User: My target is an HNH domain-containing protein from a marine sediment metagenome, and its sequence is: MKQTPLRPVSKKQSKELAVRTSLKRELLDECDHTCMTCNNLRLDFRGLSLSHVIALGSGGKTTRENCLIECYPCHDEYEKHAERRPEWQKVKFNIE
The starting binder, a 64-residue minibinder and the first parent, is: PSEEEKLRMMEELIEELKKRGINTDELDSVYEKLKKKGMSDPKLVKEVMDLIIDASVYLEMLNQ

This is the structural model for those sequences.
Amino acid sequence: MKQTPLRPVSKKQSKELAVRTSLKRELLDECDHTCMTCNNLRLDFRGLSLSHVIALGSGGKTTRENCLIECYPCHDEYEKHAERRPEWQKVKFNIE
Amino acid sequence: PSEEEKLRMMEELIEELKKRGINTDELDSVYEKLKKKGMSDPKLVKEVMDLIIDASVYLEMLNQ
């Protein structure tokens, strides 16, 4: 986007931004812009997050095997309490 | 969601980006074209949504 300036980011952040952008666009198309966790069709003003099941700081990667689209309430809840995720997610993402 | 609900959501998201300090000049320009032509132009719809998504990813990364 040459005409929409963003704040400067490091070279490392720039690479991560590109990966996140590409993946989020793909997954949003696949889920028809609905939360994958609660399946709520209600769109809210805060939008949808590209959530990492295993955080980057814990060795997780920005990949289809570690990411999903969630509303921000689900992102906040299940980032703190992964054990409460739906069973299908525990199987898919190999969560205890 | 209906076409009108999607347009309303786009406007709310653009306004939220402005509140968070994102420069939305290009997004505003493309969105005005979309309103004028309607949601039947899939290229404009994609362009608006891509700009909104890019900004959201940027904000998410900064809030890590």
């Amino acid at each position: 986007m040459k005409q929409t300036p963003l704040r400067p980011v490091s070279k490392k952040q720039s690479k991560e931004l590109a990966v996140r952008t590409s993946l989020k666009r793909e997954l949003l198309d696949e889920c028809d812009h609905t939360c994958m966790t609660c399946n709520n069709l209600r769109l809210d003003f805060r939008g949808l997050s590209l959530s990492h099941v295993i955080a980057l700081g814990s060795g997780g990667k920005t990949t289809r095997e570690n990411c999903l689209i969630e509303c921000y309430p689900c992102h906040d809840e299940y980032e703190k309490h992964a054990e409460r995720r739906p069973e299908w997610q525990k199987v898919k993402f190999n969560i205890e | 969601p209906s076409e009108e609900e999607k347009l309303r959501m786009m406007e709310e998201l653009i306004e939220e980006l402005k509140k968070r300090g994102i420069n939305t000049d290009e997004l505003d320009s493309v969105y005005e074209k979309l309103k004028k032509k309607g949601m039947s132009d899939p290229k404009l719809v994609k362009e608006v949504m891509d700009l909104i998504i890019d900004a959201s990813v940027y904000l998410e990364m900064l809030n890590q």
All structures and outcomes here are a prediction model's output, and no experiment has checked them. L17Y + V48A + D54E: keep or toss, binding-wise?

Model: In the parent, the binder's Leu17 (helix 1) and Val48 (helix 3) have no steady target contact, while Asp54 (helix 3) forms a salt bridge with the target's Arg25. Keep: binding is predicted to improve, and this variant becomes the parent. The binder shifts, and Glu54 now packs against the target's Leu17 instead of pairing with Arg25. Glu60, itself unchanged, gains a hydrogen bond to the backbone of the target's Leu50. Glu's longer side chain may help it reach Leu17, but three mutations came together and none can be credited alone.

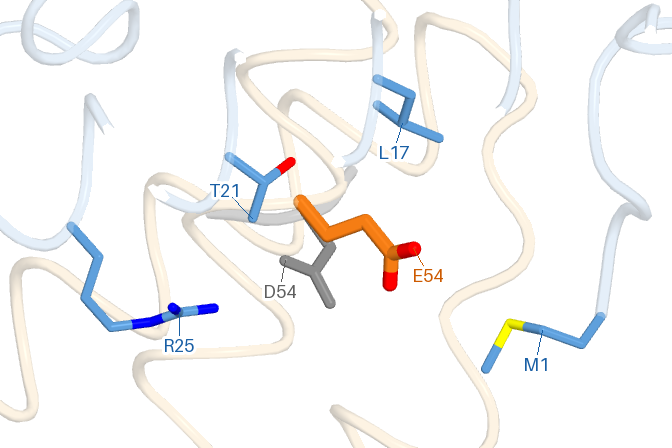
D54E, with the old side chain in gray, the new one in orange and the target's Met1, Leu17, Thr21 and Arg25 in blue. These views use one predicted model apiece and draw its polar contacts as dashes; only those that persist from model to model count as bonds in the text.

User: Would you please tell me where the D28L + S56Y + E60H variant stands relative to the parent in terms of binding the target?

Model: The binder's Asp28 (helix 2) touches nothing steadily. On helix 3, Ser56 hydrogen-bonds to the target's Lys24. Glu60 does more: a salt bridge with Lys24, hydrogen bonds to Tyr72 and the backbone of Leu50, and packing on Ser49 and Tyr72. The variant is predicted to fall behind the parent. Tyr56 gains packing on the target's Phe45 and Arg46, but His60 only grazes Arg20. The likely cost is Glu60's negative charge, which suits a lysine neighbor.

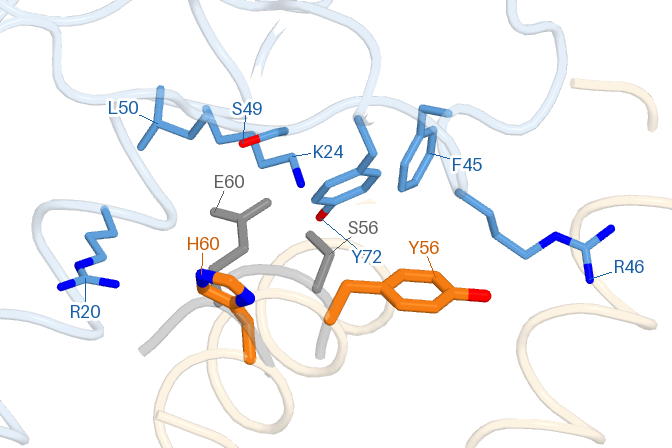
E60H and S56Y, with the target's Arg20, Lys24, Phe45, Arg46, Ser49, Leu50 and Tyr72.

User: Is this binder a worse binder after E12Y + M61S than the parent is?

Model: Glu12, on helix 1, has no steady contact, whereas Met61, near the end of helix 3, packs on the target's Gln13, Glu16, Leu17 and Arg20. The answer is no: it is predicted to bind about the same, and the parent stays. Tyr12 now packs on the target's Phe45, while Ser61 keeps only faint touches to Gln13, Leu17 and Arg20. Perhaps the aromatic contact gained offsets the greasy surface lost.

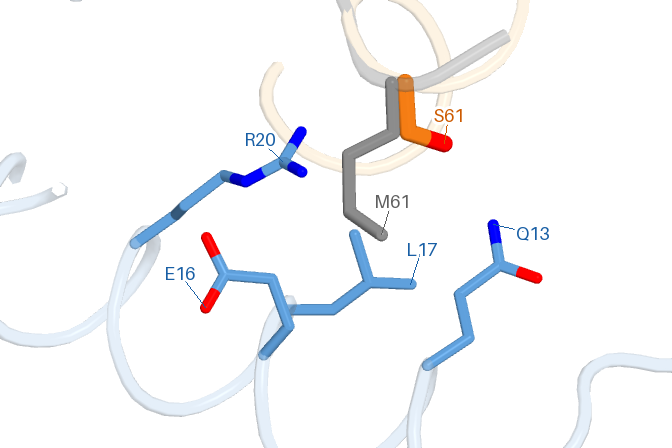
M61S, with the target's Gln13, Glu16, Leu17 and Arg20.

User: Would ordering K18V + E54Q + E60S give me a better binder than I have now?

Model: Lys18 (helix 1) contacts nothing steadily, Glu54 packs on the target's Leu17, and Glu60 holds its salt bridge and hydrogen bonds. No, the prediction is a worse binder. Val18 still makes no steady contact, Gln54 merely brushes Leu17 and Thr21, and Ser60 reaches only Arg20, lightly. Serine is short and uncharged, so it probably cannot stand in for Glu60 beside Lys24, though the other mutations may contribute.

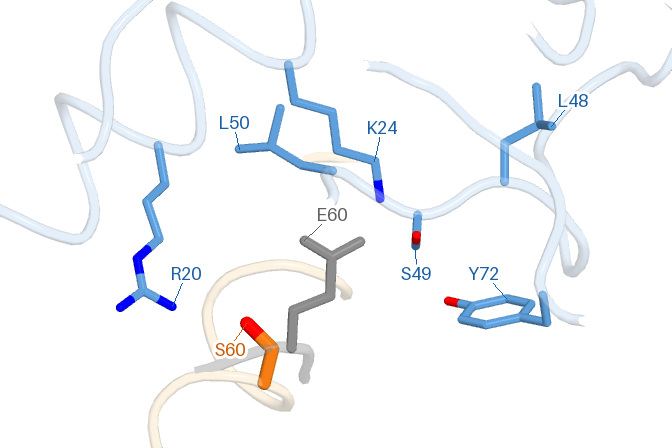
E60S, with the target's Arg20, Lys24, Leu48, Ser49, Leu50 and Tyr72.

User: E54R + Y58L: keep or toss?

Model: Both sit on helix 3. Glu54 packs on the target's Leu17, and Tyr58 packs on Pro5 and Val9. Either: predicted binding is unaffected, so the parent stays. Arg54 still packs on Leu17, and Leu58 now packs there too, giving up Pro5 and Val9. One nonpolar contact seems to have been traded for another, and the charge reversal at 54 brings no visible penalty in this pairing.

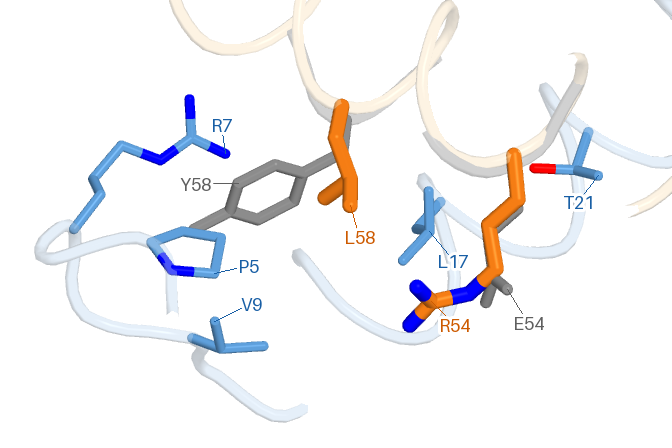
Y58L and E54R, with the target's Pro5, Arg7, Val9, Leu17 and Thr21.

User: Where does M9L + S56E + E60I stand relative to the parent?

Model: Met9, on helix 1, just brushes the target's Arg42. Ser56 hydrogen-bonds to Lys24, and Glu60 anchors to Lys24, Leu50 and Tyr72. This variant is predicted to be far behind. The model cannot place it reliably on the target, so there are no new contacts to interpret. Isoleucine offers Lys24 neither charge nor hydrogen bonding, a plausible part of the problem, but the three mutations cannot be separated.

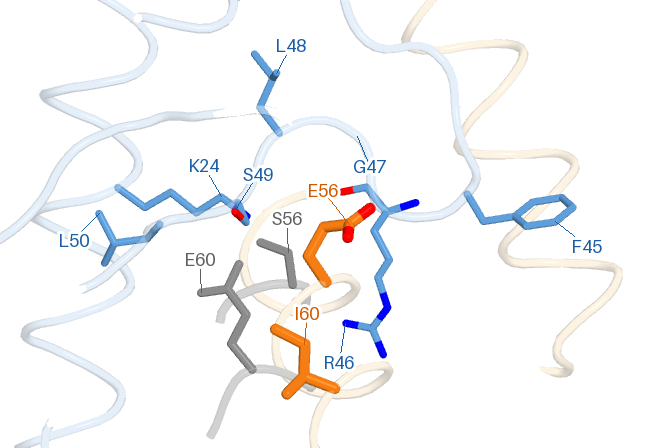
E60I and S56E, with the target's Lys24, Phe45, Arg46, Gly47, Leu48, Ser49 and Leu50.

User: Is the binder worse after E12Q + D28E + M61Q than the parent is?

Model: Glu12 and Asp28 make no steady contact, and Met61 packs on the target's Gln13, Glu16, Leu17 and Arg20. No, it is predicted to bind about the same, and the parent is kept. Gln12 lightly touches Arg46, Glu28 touches nothing steadily, and Gln61 still packs on Leu17 and Arg20. Glutamine is long enough that it may preserve part of methionine's packing. Elsewhere, Tyr58 gains Leu17 while Glu54 loses it.

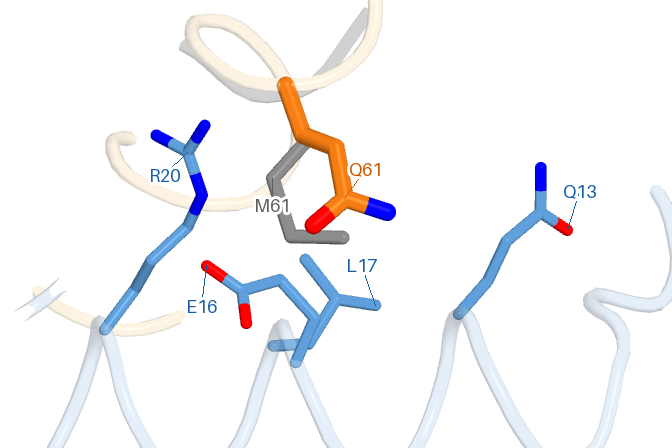
M61Q, with the target's Gln13, Glu16, Leu17 and Arg20.

User: Would I get a better binder by ordering E12R + S56A + Q64H?

Model: Glu12 is still without a steady contact. Ser56 hydrogen-bonds to the target's Lys24, and Gln64, in the loop at the end of the chain, hydrogen-bonds to Arg20. No, a worse binder is predicted. Arg12 finds no steady partner, Ala56 only grazes Lys24, and His64 leaves Arg20 for a faint touch on His75. Alanine's side chain cannot hydrogen-bond, so two polar links vanish together. Glu60 also loses its bond to Leu50's backbone.

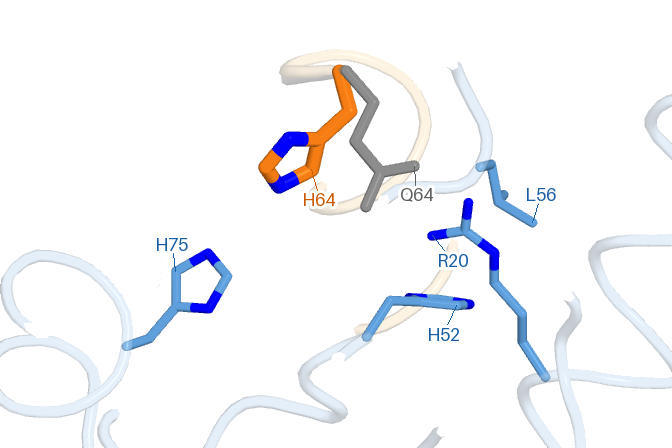
Q64H, with the target's Arg20, His52, Leu56 and His75.

User: P1G + E5Y: keep or toss, binding-wise?

Model: Pro1, in the opening loop, and Glu5, on helix 1, both lack steady contacts. Either: predicted binding is unchanged, and the parent remains. Gly1 still touches nothing steadily, but Tyr5 packs on the target's Leu43 and Asp44. The contacts don't explain why this extra packing brings no predicted gain.

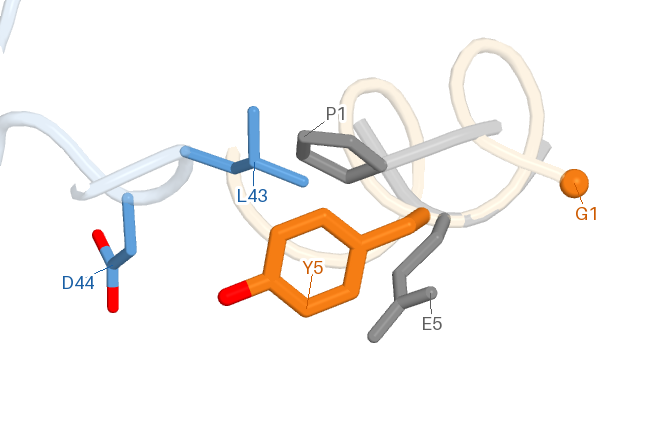
E5Y and P1G, with the old binder laid onto the new pose and the target's Leu43 and Asp44 shown.

User: How does N23L + E60Y compare with the parent in binding the target?

Model: Asn23, in the loop between helices 1 and 2, brushes the target's Met1, Lys2 and Thr4. Glu60 carries the salt bridge to Lys24 and the bonds to Leu50 and Tyr72. The variant is predicted to be far behind the parent. Its position on the target is too uncertain to read contacts from. Tyrosine is polar at its tip but normally uncharged, so it probably cannot replace Glu60's pairing with Lys24, though N23L may matter too.

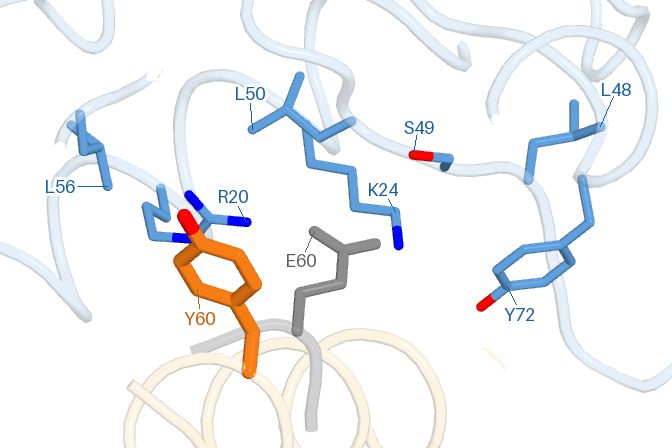
E60Y, with the target's Arg20, Lys24, Leu48, Ser49, Leu50, Leu56 and Tyr72.

User: Is K6R + I22V a worse binder than the parent?

Model: Lys6, on helix 1, and Ile22, in the loop after it, have no steady contact. No, it is predicted to bind better, and it becomes the new parent. Arg6 forms a salt bridge with the target's Asp44, and Met9 now packs on Phe45, while Val22 remains without steady contact. Opposite charges suit each other here, but lysine is positive too, so charge alone doesn't explain the gain.

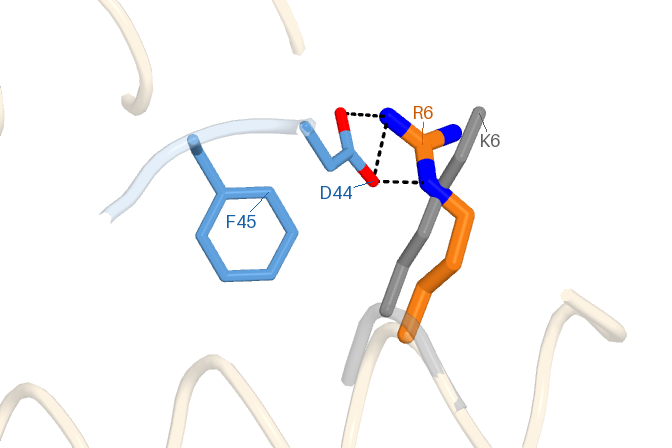
K6R, with the old binder laid onto the new pose and the target's Asp44 and Phe45 shown.

User: Would ordering E54F + V57L + E60V improve on what I have?

Model: All three are on helix 3. In this parent, Glu54 packs on the target's Thr21, Val57 on Leu17, Arg20 and Lys24, and Glu60 keeps its polar network. No, a far worse binder is predicted. The model finds no dependable placement, so the new side chains' contacts are unknown. Two negative charges disappear near a basic stretch of the target, a likely handicap, but V57L is not isolated from them.

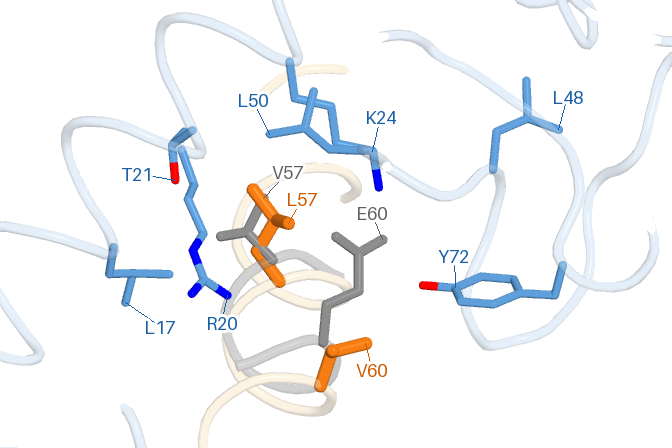
V57L and E60V, with the target's Leu17, Arg20, Thr21, Lys24, Leu48, Leu50 and Tyr72.

User: M10W + E54N + E60S: keep or toss?

Model: Met10, on helix 1, packs on the target's Phe45, Glu54 packs on Thr21, and Glu60 binds Lys24, Leu50 and Tyr72. Toss: binding is predicted to worsen greatly. Trp10 only skims Asp44, Asn54 hydrogen-bonds to Thr21, and Ser60 lightly touches Arg20. The binder shifts, losing the Arg6 salt bridge and Met9's packing on Phe45. Losing Glu60's charge probably hurts again, though the tryptophan could be equally involved.

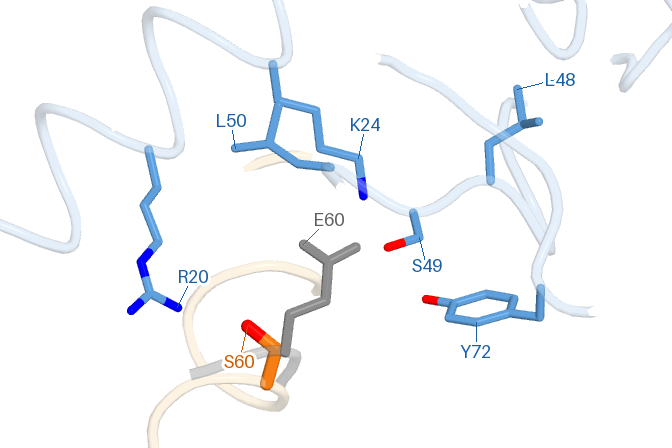
E60S, with the target's Arg20, Lys24, Leu48, Ser49, Leu50 and Tyr72.

User: And where would E12D + N23Q + I52L stand relative to the parent?

Model: Glu12 grazes the target's Arg46, Asn23 grazes Thr4, and Ile52, on helix 3, packs on Phe45. The prediction puts it far behind. Asp12 loses its touch, Gln23 packs on Pro5, and Leu52 keeps Phe45. Arg6's salt bridge with Asp44 and Met9's packing on Phe45 also disappear. Those losses fit the direction of the result, but the contacts don't fully explain its size.

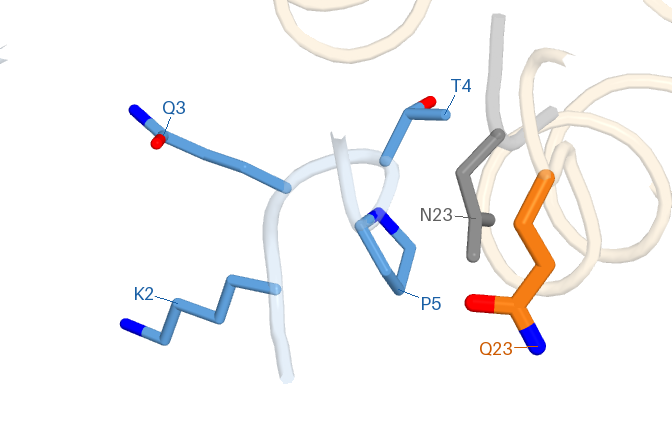
N23Q, with the target's Lys2, Gln3, Thr4 and Pro5.

User: Is the binder worse after E12Y + E15A + L34F than the parent is?

Model: Glu12 barely meets the target's Arg46, while Glu15 (helix 1) and Leu34 (helix 2) have no steady contact. No, it is predicted to bind far better, and it becomes the parent. Tyr12 packs on Phe45 and Arg46, and Pro1 and Met49 both pack on His33. Ala15 and Phe34 still touch nothing steadily. Arg6's salt bridge is lost, as is the packing of Met9 and Met10 on Phe45. An aromatic ring suits Phe45, which may help, but the mutations were not separated.

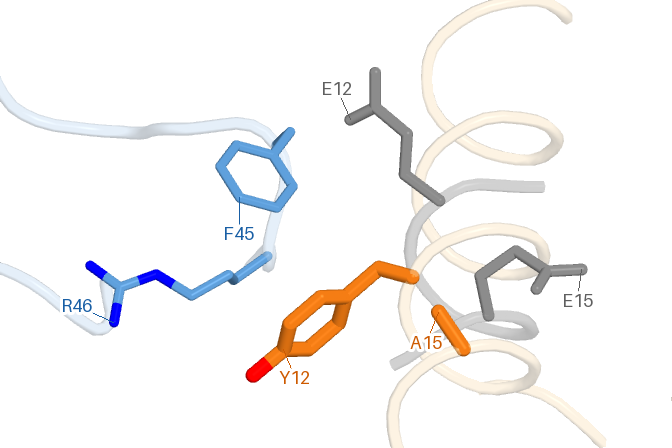
E12Y and E15A, with the old binder laid onto the new pose and the target's Phe45 and Arg46 shown.

User: Would Y12F + L51I give me a better binder than I have now?

Model: Tyr12 packs on the target's Phe45 and Arg46, and Leu51, on helix 3, faintly touches Arg7. No, a worse binder is predicted. Phe12 keeps both of Tyr12's partners, while Ile51 loses its faint touch. The contacts don't explain the drop. The missing tyrosine hydroxyl could matter, but L51I could too.

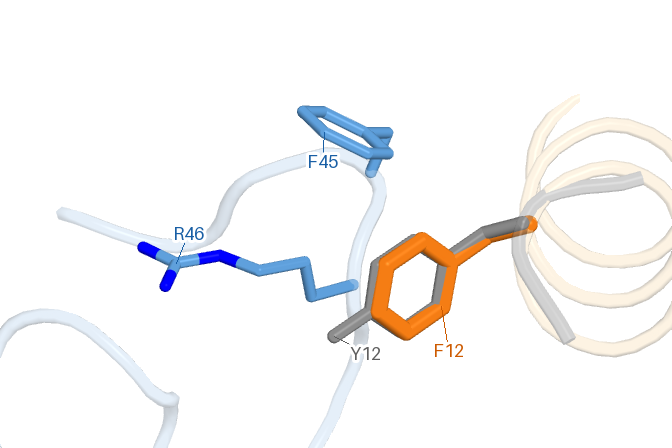
Y12F, with the target's Phe45 and Arg46.

User: Y12Q + M61L: keep or toss, binding-wise?

Model: Tyr12 packs on Phe45 and Arg46, and Met61 on Gln13, Glu16, Leu17 and Arg20, all in the target. Toss: binding is predicted to worsen. Gln12 has no steady contact, while Leu61 retains everything but Glu16. The binder shifts, and Arg6 regains its salt bridge with Asp44, yet Pro1 loses His33 and Glu54 loses Thr21. Losing the aromatic ring at 12 is a likely contributor.

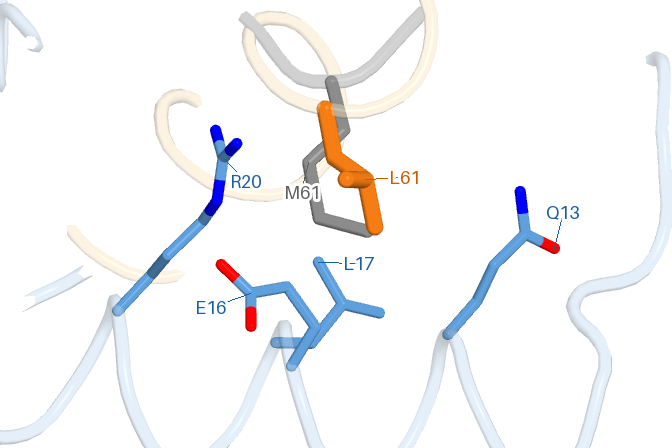
M61L, with the target's Gln13, Glu16, Leu17 and Arg20.

User: Which design is best overall?

Model: The parent still standing, which arose from E12Y + E15A + L34F, is predicted to bind far better than the starting design. Its sequence is: PSEEERLRMMEYLIAEYKKRGVNTDELDSVYEKFKKKGMSDPKLVKEAMDLIIEASVYLEMLNQ

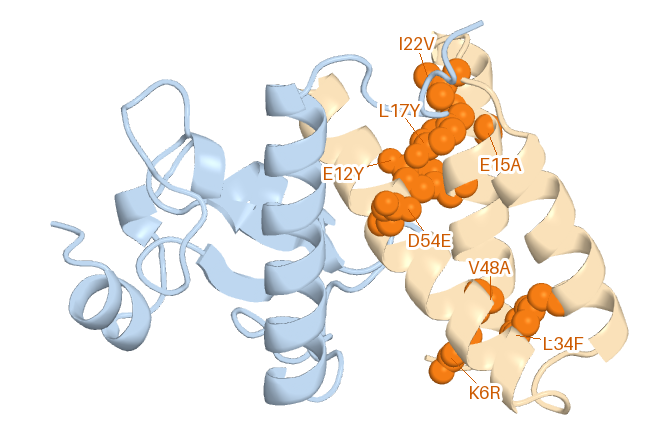
The whole complex, with the target in pale blue, the binder in pale orange and the side chains that differ from the start as orange spheres.

User: So what does this target want from a binder?

Model: Above all, the predictions favor glutamate at binder position 60, facing the target's Lys24, Tyr72 and the backbone of Leu50. His, Ser, Ile, Tyr and Val there all appear in variants predicted to be worse or far worse. Every one carried other mutations, so the pattern is strong but not isolated.

Nearby, a small hydrogen-bonding serine at 56 suits Lys24; Tyr, Glu and Ala each came with a predicted loss, again in company. Asp50 pairs with Arg25, and Ile53 and Val57 supply nonpolar packing around Lys24 and its neighbors. Neither Asp50 nor Ile53 was varied, and Val57 was changed only once, within a far worse combination. Gln64's hydrogen bond to Arg20 also looks worth keeping.

Position 12 favors tyrosine against Phe45 and Arg46, though its benefit depends on context: it came with no gain beside M61S and a large one beside E15A and L34F. Phe, Gln, Arg and Asp have not bettered it.

Some positions are more forgiving. Position 61 wants a long side chain to lie along Leu17 and Arg20, but Ser and Gln passed without predicted loss. Position 58 accepts Tyr or Leu, and 54 accepts Glu or, alongside Y58L, Arg. Arg6 can pair with Asp44, yet the best design does without that contact.

What to avoid is stripping negative charge from the helix 3 face that meets Lys24 and Arg25, or assuming that an added contact means stronger binding: Tyr5 and Tyr56 both gained packing without any predicted benefit.